# Design review: a nanobody against a homeobox-leucine zipper protein

Target, a homeobox-leucine zipper protein from malvids: MEKKKRLTSEQLDSLESSFQEEIKLDPDRKMKLARELGLQPRQVAVWFQNRRARWKAKQLERLYDSLKLEFDAVSREKQKLQDEVS

Starting nanobody, numbered sequentially rather than by an antibody scheme: QVQLVESGGGLAKPGGSLRLSCVATGTIFGLNIMGWYRQAPGKDRELVAEIDSYGDTNYADSVKGRFTISRDDAKNAVYLQMSDLKSEDTAVYYCNIFSLDPSRPGGTLYDYWGQGTRVTVSS

Modelled complex:
């Protein structure tokens, strides 16, 4: 059996603003947000779980992009040195 | 369509053990909270144990030290190891998976329930 519910745009905006202030969700903050937004604590918890996962994926993407830039720079310097030897 | 299939229920003697299993079929979006709830005749459904995607657990006081929840994400499964069973543990046990699809325009919550597996503890 499955039940499906959508968070309102007001709830989503408030959750996103709260996440931008602090990505970690301690129990007291979870309970406070649940009360303020008219949500169950587990609804706040599962939202933060998924938002932090998306945040972490973005951090990993940034690290990959930085490494790729460094690799490309090293590759150009290697080619330059190879050309000078010839 | 997601379906939750519980197994492992049955008859036990006081002090005995049972292991409940729940396997989900279909696609579950996002990270989730898996749990076990129970309902004894004439009582409301109550949380027994839950475990989030990070492995953090929460137990009802009445089962602490006796029950252990675990999950296997590769199998989409959640388990409840019940030890030192008591007559008060007699109930129908329900598997629950609570998830969120965080896609834009996002925020859809999914609350999946199994059909229940009966646990009876008697001498």
């Amino acid at each position: 059996m499955e039940k499906k519910k959508r968070l309102t745009s007001e709830q989503l905006d408030s959750l996103e603003s709260s996440f931008q202030e602090e990505i970690k969700l301690d129990p007291d903050r979870k309970m406070k947000l649940a009360r303020e937004l008219g949500l169950q604590p587990r609804q706040v918890a599962v939202w933060f779980q998924n938002r932090r996962a998306r945040w972490k994926a973005k951090q990993l993407e940034r690290l990959y992009d930085s490494l790729k830039l460094e690799f490309d720079a090293v590759s150009r310097e290697k080619q330059k040195l190879q050309d000078e030897v010839s | 369509q997601v379906q939750l299939v519980e197994s492992g229920g049955g008859l036990a003697k006081p002090g005995g053990s049972l292991r409940l299993s729940c396997v989900a079929t279909g696609t579950i979006f996002g990270l989730n909270i898996m749990g076990w709830y129970r309902q004894a005749p004439g009582k409301d459904r109550e949380l027994v144990a839950e475990i989030d995607s990070y492995g953090d657990t929460n137990y009802a006081d009445s089962v602490k030290g006796r029950f252990t929840i675990s999950r296997d994400d590769a199998k989409n499964a959640v388990y409840l190891q019940m030890s030192d069973l008591k007559s008060e543990d007699t109930a129908v046990y329900y598997c629950n998976i609570f998830s969120l699809d965080p896609s834009r325009p996002g925020g859809t919550l999914y609350d999946y329930w199994g059909q229940g597996t009966r646990v009876t503890v008697s001498s």

All structures here are computed, so every effect on binding is a prediction, not a measurement.

## CDR3 along the target's helix and N-terminal strand

For the L100D and Y110F variant, both swaps in CDR3, binding to the target probably deteriorates. In the starting design, L100 rests against the target's V46, W47 and N50, and Y110 against its K4. The candidate yields no reliable bound structure. Burying a charge beside valine and tryptophan is a plausible cost, but the swaps cannot be judged separately.

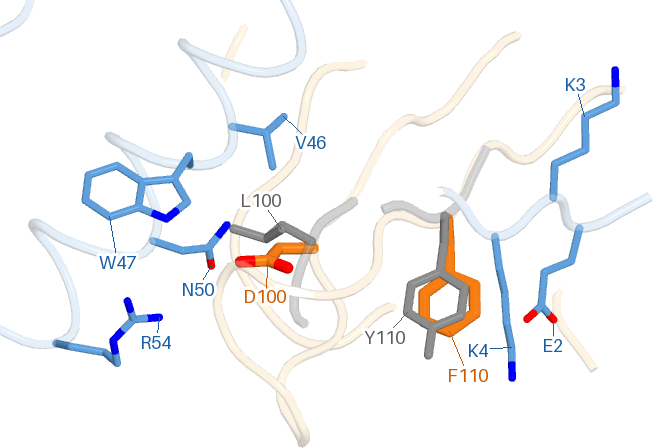
L100D and Y110F near target K4, V46, W47 and N50, with old side chains gray, new ones orange and target residues blue. The close-ups each come from a single predicted structure, whose polar contacts are dashed; the description keeps to bonds found in a majority of the models.

Provided T108I is present, the binder's hold on the target is predicted to stay about the same. This CDR3 threonine lies against target K4, and isoleucine reaches R6 as well. The extra contact brings no clear benefit, so the starting design remains the current lead.

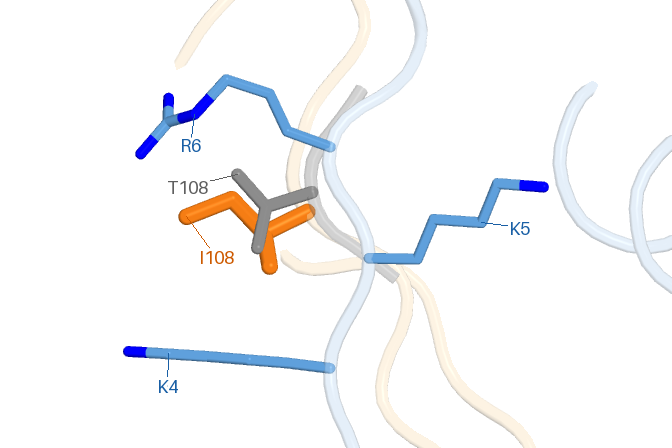
T108I beside target K4, K5 and R6.

With G106L, the binder appears in the model to bind the target more tightly. The CDR3 glycine only grazes target L12. Leucine settles against the target's W47, N50, R51 and R54, and its backbone hydrogen-bonds to W47. Covering the indole and the aliphatic stems of the arginines likely outweighs the packing lost between binder L31 and target N50. This candidate becomes the current lead.

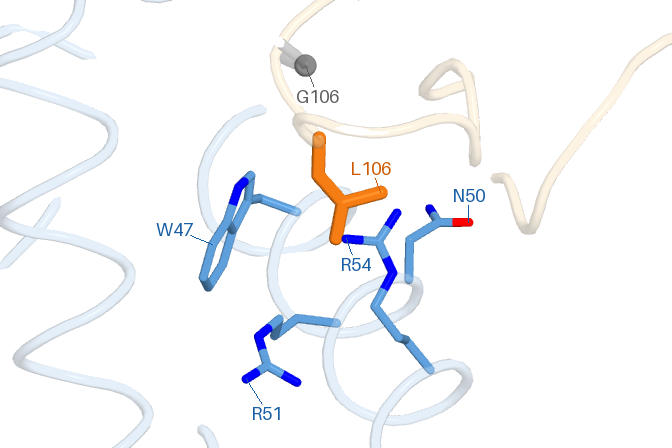
G106L with target W47, N50, R51 and R54.

## The loops around the target's Q49 and R54

There is reason to expect that D52E in CDR2, together with R104D in CDR3, makes binding to the target weaker. Binder residue 52 touches target Q49 either way. Binder R104 sits against the like-charged target R54, whereas aspartate forms a salt bridge with target R6. That looks favorable, but binder L106 loses its hydrogen bond to W47 and its contact with R51, and binder Y54 stops packing on Q49. These losses may outweigh the new charge pair.

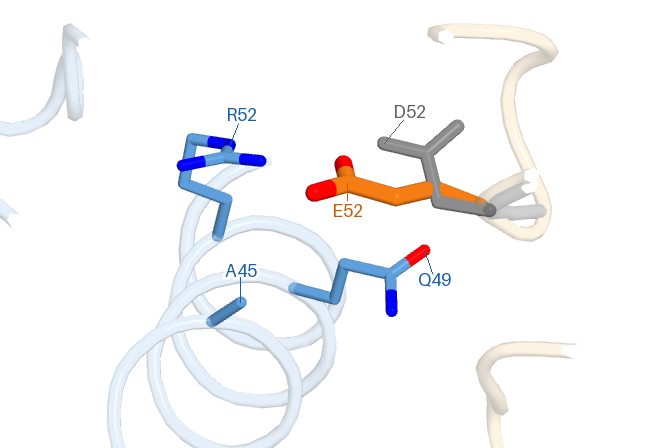
D52E with target A45, Q49 and R52.

For the variant pairing N32L in CDR1 with L106W, binding to the target probably deteriorates sharply. The current lead has a backbone hydrogen bond between its N32 and target Q49, and its L106 lies beside target W47. No dependable bound arrangement emerges for the candidate. Tryptophan may be too bulky, or leucine may disturb CDR1.

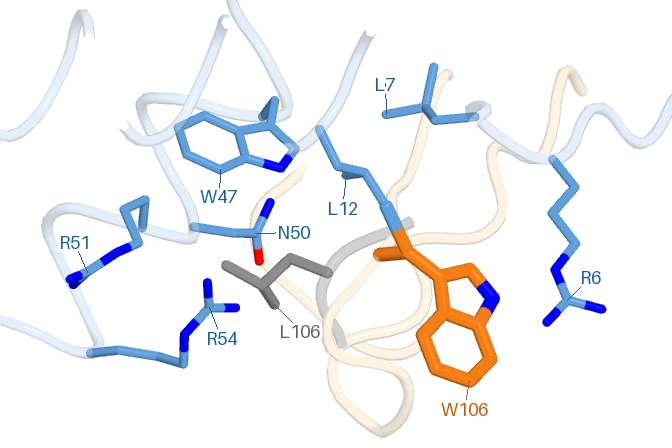
L106W with target W47, N50, R51 and R54.

Provided L31Y and R104E are present, the binder's hold on the target is expected to loosen. In CDR1, tyrosine keeps leucine's backbone bond to target N50 and its contact with Q49, but trades A53 for V46. Glutamate at 104 only brushes target R6 and R54. Binder I33 also leaves target R42, and binder D52 and S53 lose their contacts with Q49. Again, an acidic residue at 104 comes with a poorer fit around Q49, though the partner swap could be responsible.

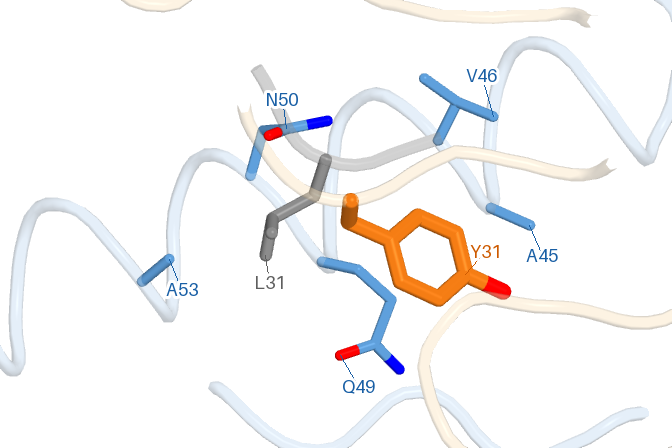
L31Y with target V46, Q49, N50 and A53.

With S99M in CDR3, the modeled binder appears to bind the target less tightly. Serine and methionine both make only glancing contact with target V46, and binder L31 regains its packing on target N50. The contacts do not explain the decline.

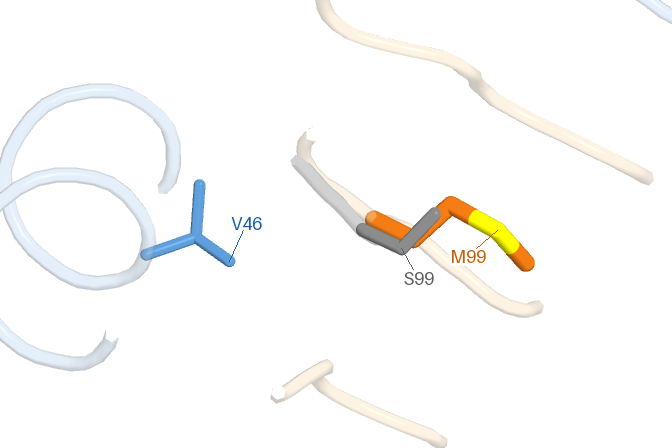
S99M near target V46.

There is reason to expect that Y54V in CDR2, combined with D111N in CDR3, makes binding to the target much weaker. Binder Y54 packs and hydrogen-bonds with target Q49 and R52; valine has no stable contact, and neighboring D52 and S53 also let go of Q49. Asparagine at 111 keeps the backbone pairing with target K3 but, being uncharged, loses the salt bridge to R42. A new hydrogen bond from binder T108 to target R6 evidently cannot offset losses at both sites.

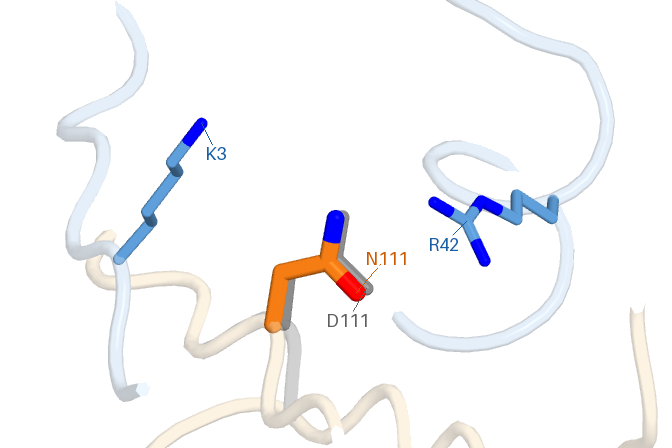
D111N with target K3 and R42.

For the L106R variant, binding to the target probably deteriorates. Arginine gives up leucine's place against target W47, N50, R51 and R54, along with the backbone bond to W47, and lies against target L12 instead. A positive side chain likely suits this arginine-lined patch poorly. The current lead still carries only G106L.

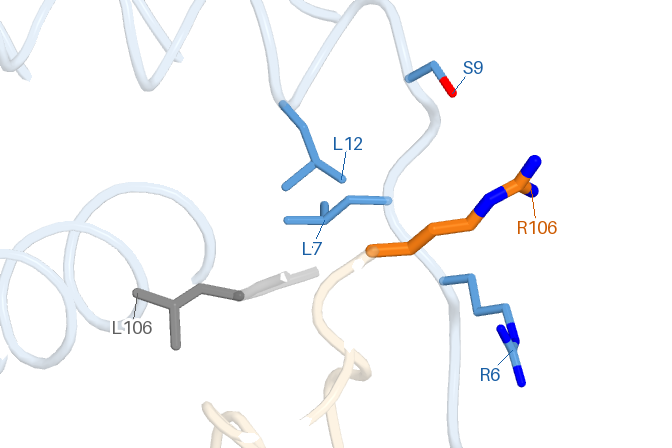
L106R with target R6, L7, S9 and L12, the old binder laid onto the new pose.

## The binder against the target's R42 to V46

Provided the CDR1 swaps L31N and I33W are present, the binder's hold on the target is predicted to loosen. Asparagine retains the backbone bond to target N50 but loses leucine's packing on Q49 and A53. Tryptophan exchanges isoleucine's contacts with target R42 and V46 for packing on A45 and a hydrogen bond to Q49. Binder D52 gains a bond to Q49 while S53 loses one. The polar gains may not repay the lost nonpolar contact.

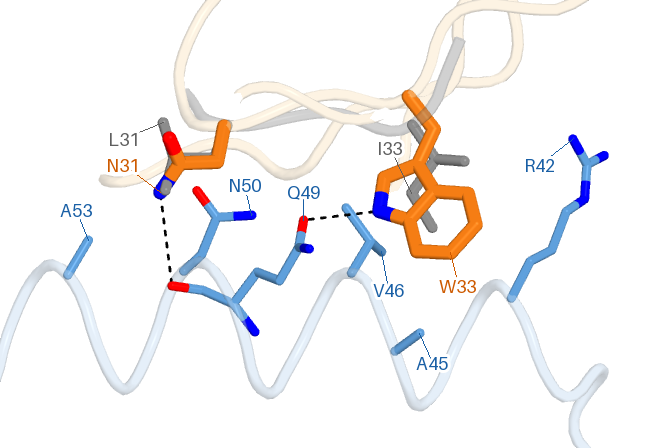
L31N and I33W with target R42, A45, V46, Q49, N50 and A53.

With F98I in CDR3, the binder appears by prediction to bind the target more tightly. Both side chains touch target R42, Q43 and V46. Binder L31 recovers its packing on target N50, but binder I33 and N96 lose contact with R42, and L100 with V46. The contacts offer no clear explanation; the smaller, branched side chain may simply fit better. F98I joins G106L in the current lead.

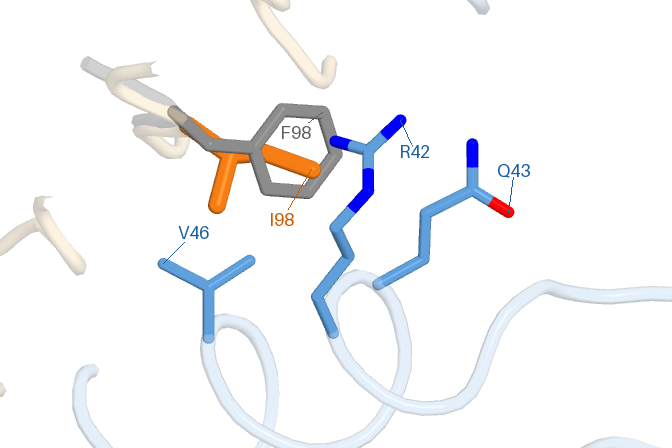
F98I against target R42, Q43 and V46.

There is reason to expect that I98A with Y112H, both in CDR3, makes binding to the target neither stronger nor weaker. Alanine keeps target R42 but loses Q43 and V46, while histidine rests on target E2 as tyrosine does. The binder's Y37 gains a hydrogen bond to R42 and its Y110 reaches E2, which may compensate. The current lead is unchanged.

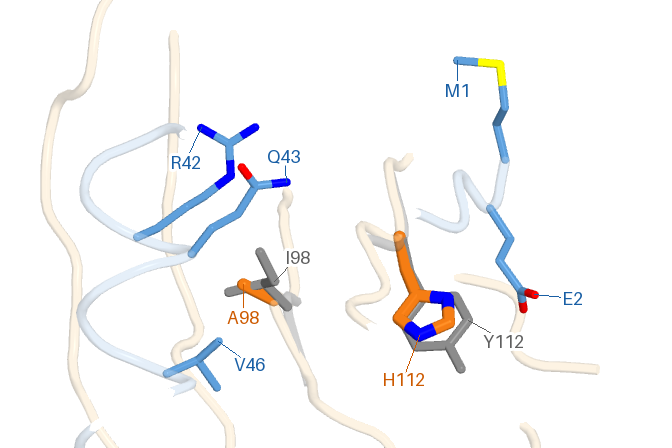
I98A and Y112H with target E2, R42, Q43 and V46.

## CDR2 and CDR3 on the target's W47 to R54

For the Y54Q variant, binding to the target probably persists about unchanged. In the current lead, this tyrosine only packs on target Q49, and glutamine scarcely reaches it. The ring thus seems dispensable here. That hints at D111N as the costlier half of the earlier Y54V pair, although both the replacement and the background differ. Y54 stays.

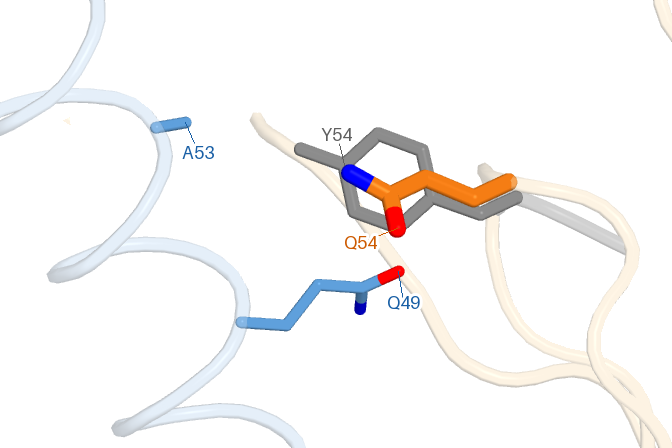
Y54Q near target Q49 and A53.

Provided L100N is present, the binder's hold on the target is expected to remain much as it is. Asparagine keeps leucine's contacts with target W47 and N50 and adds V46, while binder S103 loses a backbone bond to target R54. Tolerance of a neutral amide suggests that, if L100D drives the earlier decline, its charge matters more than its polarity. L100 is retained.

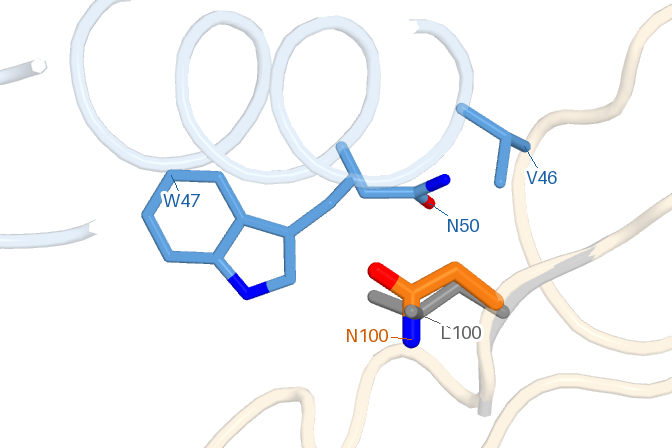
L100N with target V46, W47 and N50.

With R104P and L106F, the binder appears in the model to bind the target more tightly. Proline has no lasting target contact, but removes a positive charge from beside target R54. Phenylalanine keeps the backbone bond to target W47 and packs only on R54. The binder also loses backbone bonds from L31 to target N50, and from P102 and S103 to R54. Reduced repulsion, a stiffer loop or a favorable ring-to-arginine contact could each explain the gain. Both swaps enter the current lead.

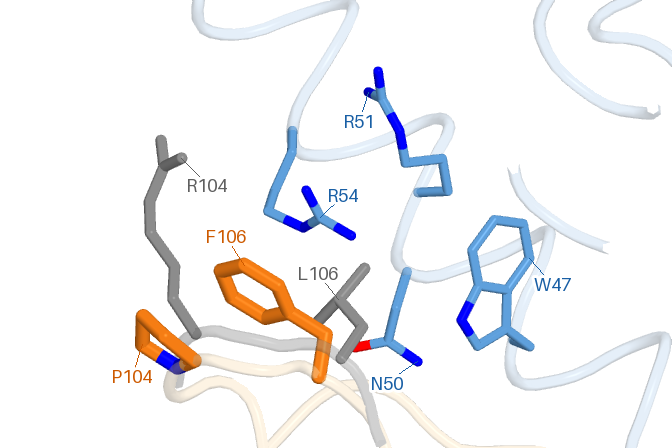
L106F and R104P with target W47, N50, R51 and R54.

## Position 98 and the target's R42

There is reason to expect that I98F, restoring the starting residue, makes binding to the target weaker. Contacts with target R42, Q43 and V46 persist, and hydrogen bonds return from binder L31, Y54 and N96 to target N50, Q49 and R42, respectively. However, binder E50 loses a salt bridge to target K30, and binder L109 stops packing on target K5. Isoleucine is now favored over phenylalanine in two backgrounds, so it stays.

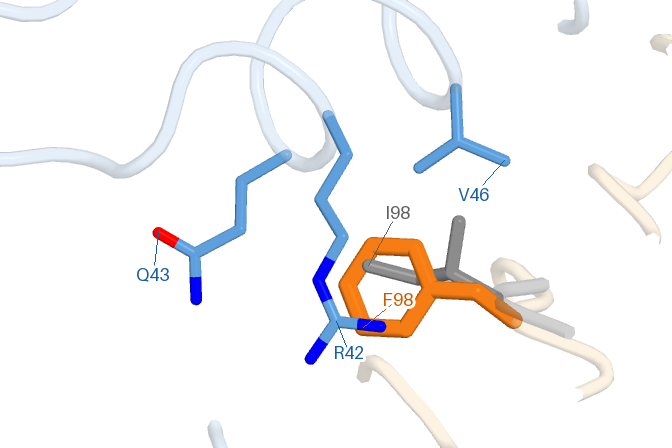
I98F against target R42, Q43 and V46.

## What the target wants

The best design carries F98I, R104P and G106F, and is predicted to bind far more tightly than the start, with a confidently modeled interface: QVQLVESGGGLAKPGGSLRLSCVATGTIFGLNIMGWYRQAPGKDRELVAEIDSYGDTNYADSVKGRFTISRDDAKNAVYLQMSDLKSEDTAVYYCNIISLDPSPPFGTLYDYWGQGTRVTVSS

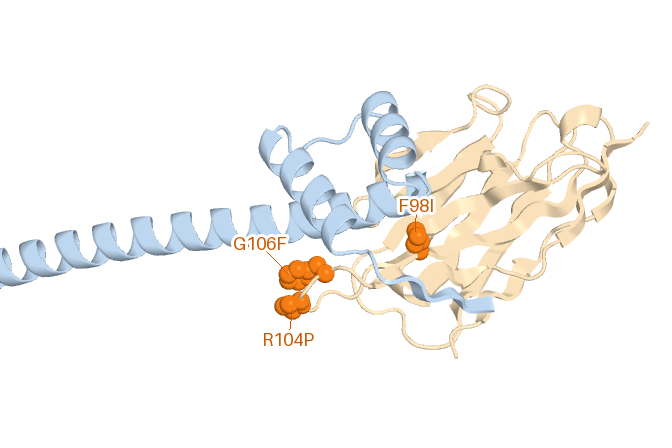
The whole final complex, target pale blue and binder pale orange, with side chains that differ from the start as orange spheres.

The predictions favor a binder whose G107, L109, D111 and W113 pair backbone to backbone with the target's L7, K5, K3 and M1. They also support keeping acidic side chains at binder 111 and 50, opposite target R42 and K30, though neither is tested alone.

On the target's helix, they favor isoleucine over phenylalanine at binder 98, against R42, Q43 and V46. Binder 106 does best with a hydrophobic side chain near target W47 and R54: leucine, or phenylalanine alongside proline at 104. Binder 100 accepts leucine or neutral asparagine, and 54 and 108 have some latitude. Binder L31, N32, I33, D52 and S53, gathered around target V46, Q49 and N50, are best left in place.

The predictions disfavor arginine at binder 106 and methionine at 99. Tryptophan at 106 and acidic residues at 100 or 104 are suspect, but appear only in paired swaps. An added hydrogen bond or salt bridge does not by itself signal tighter predicted binding, so check what the neighboring loops give up for it.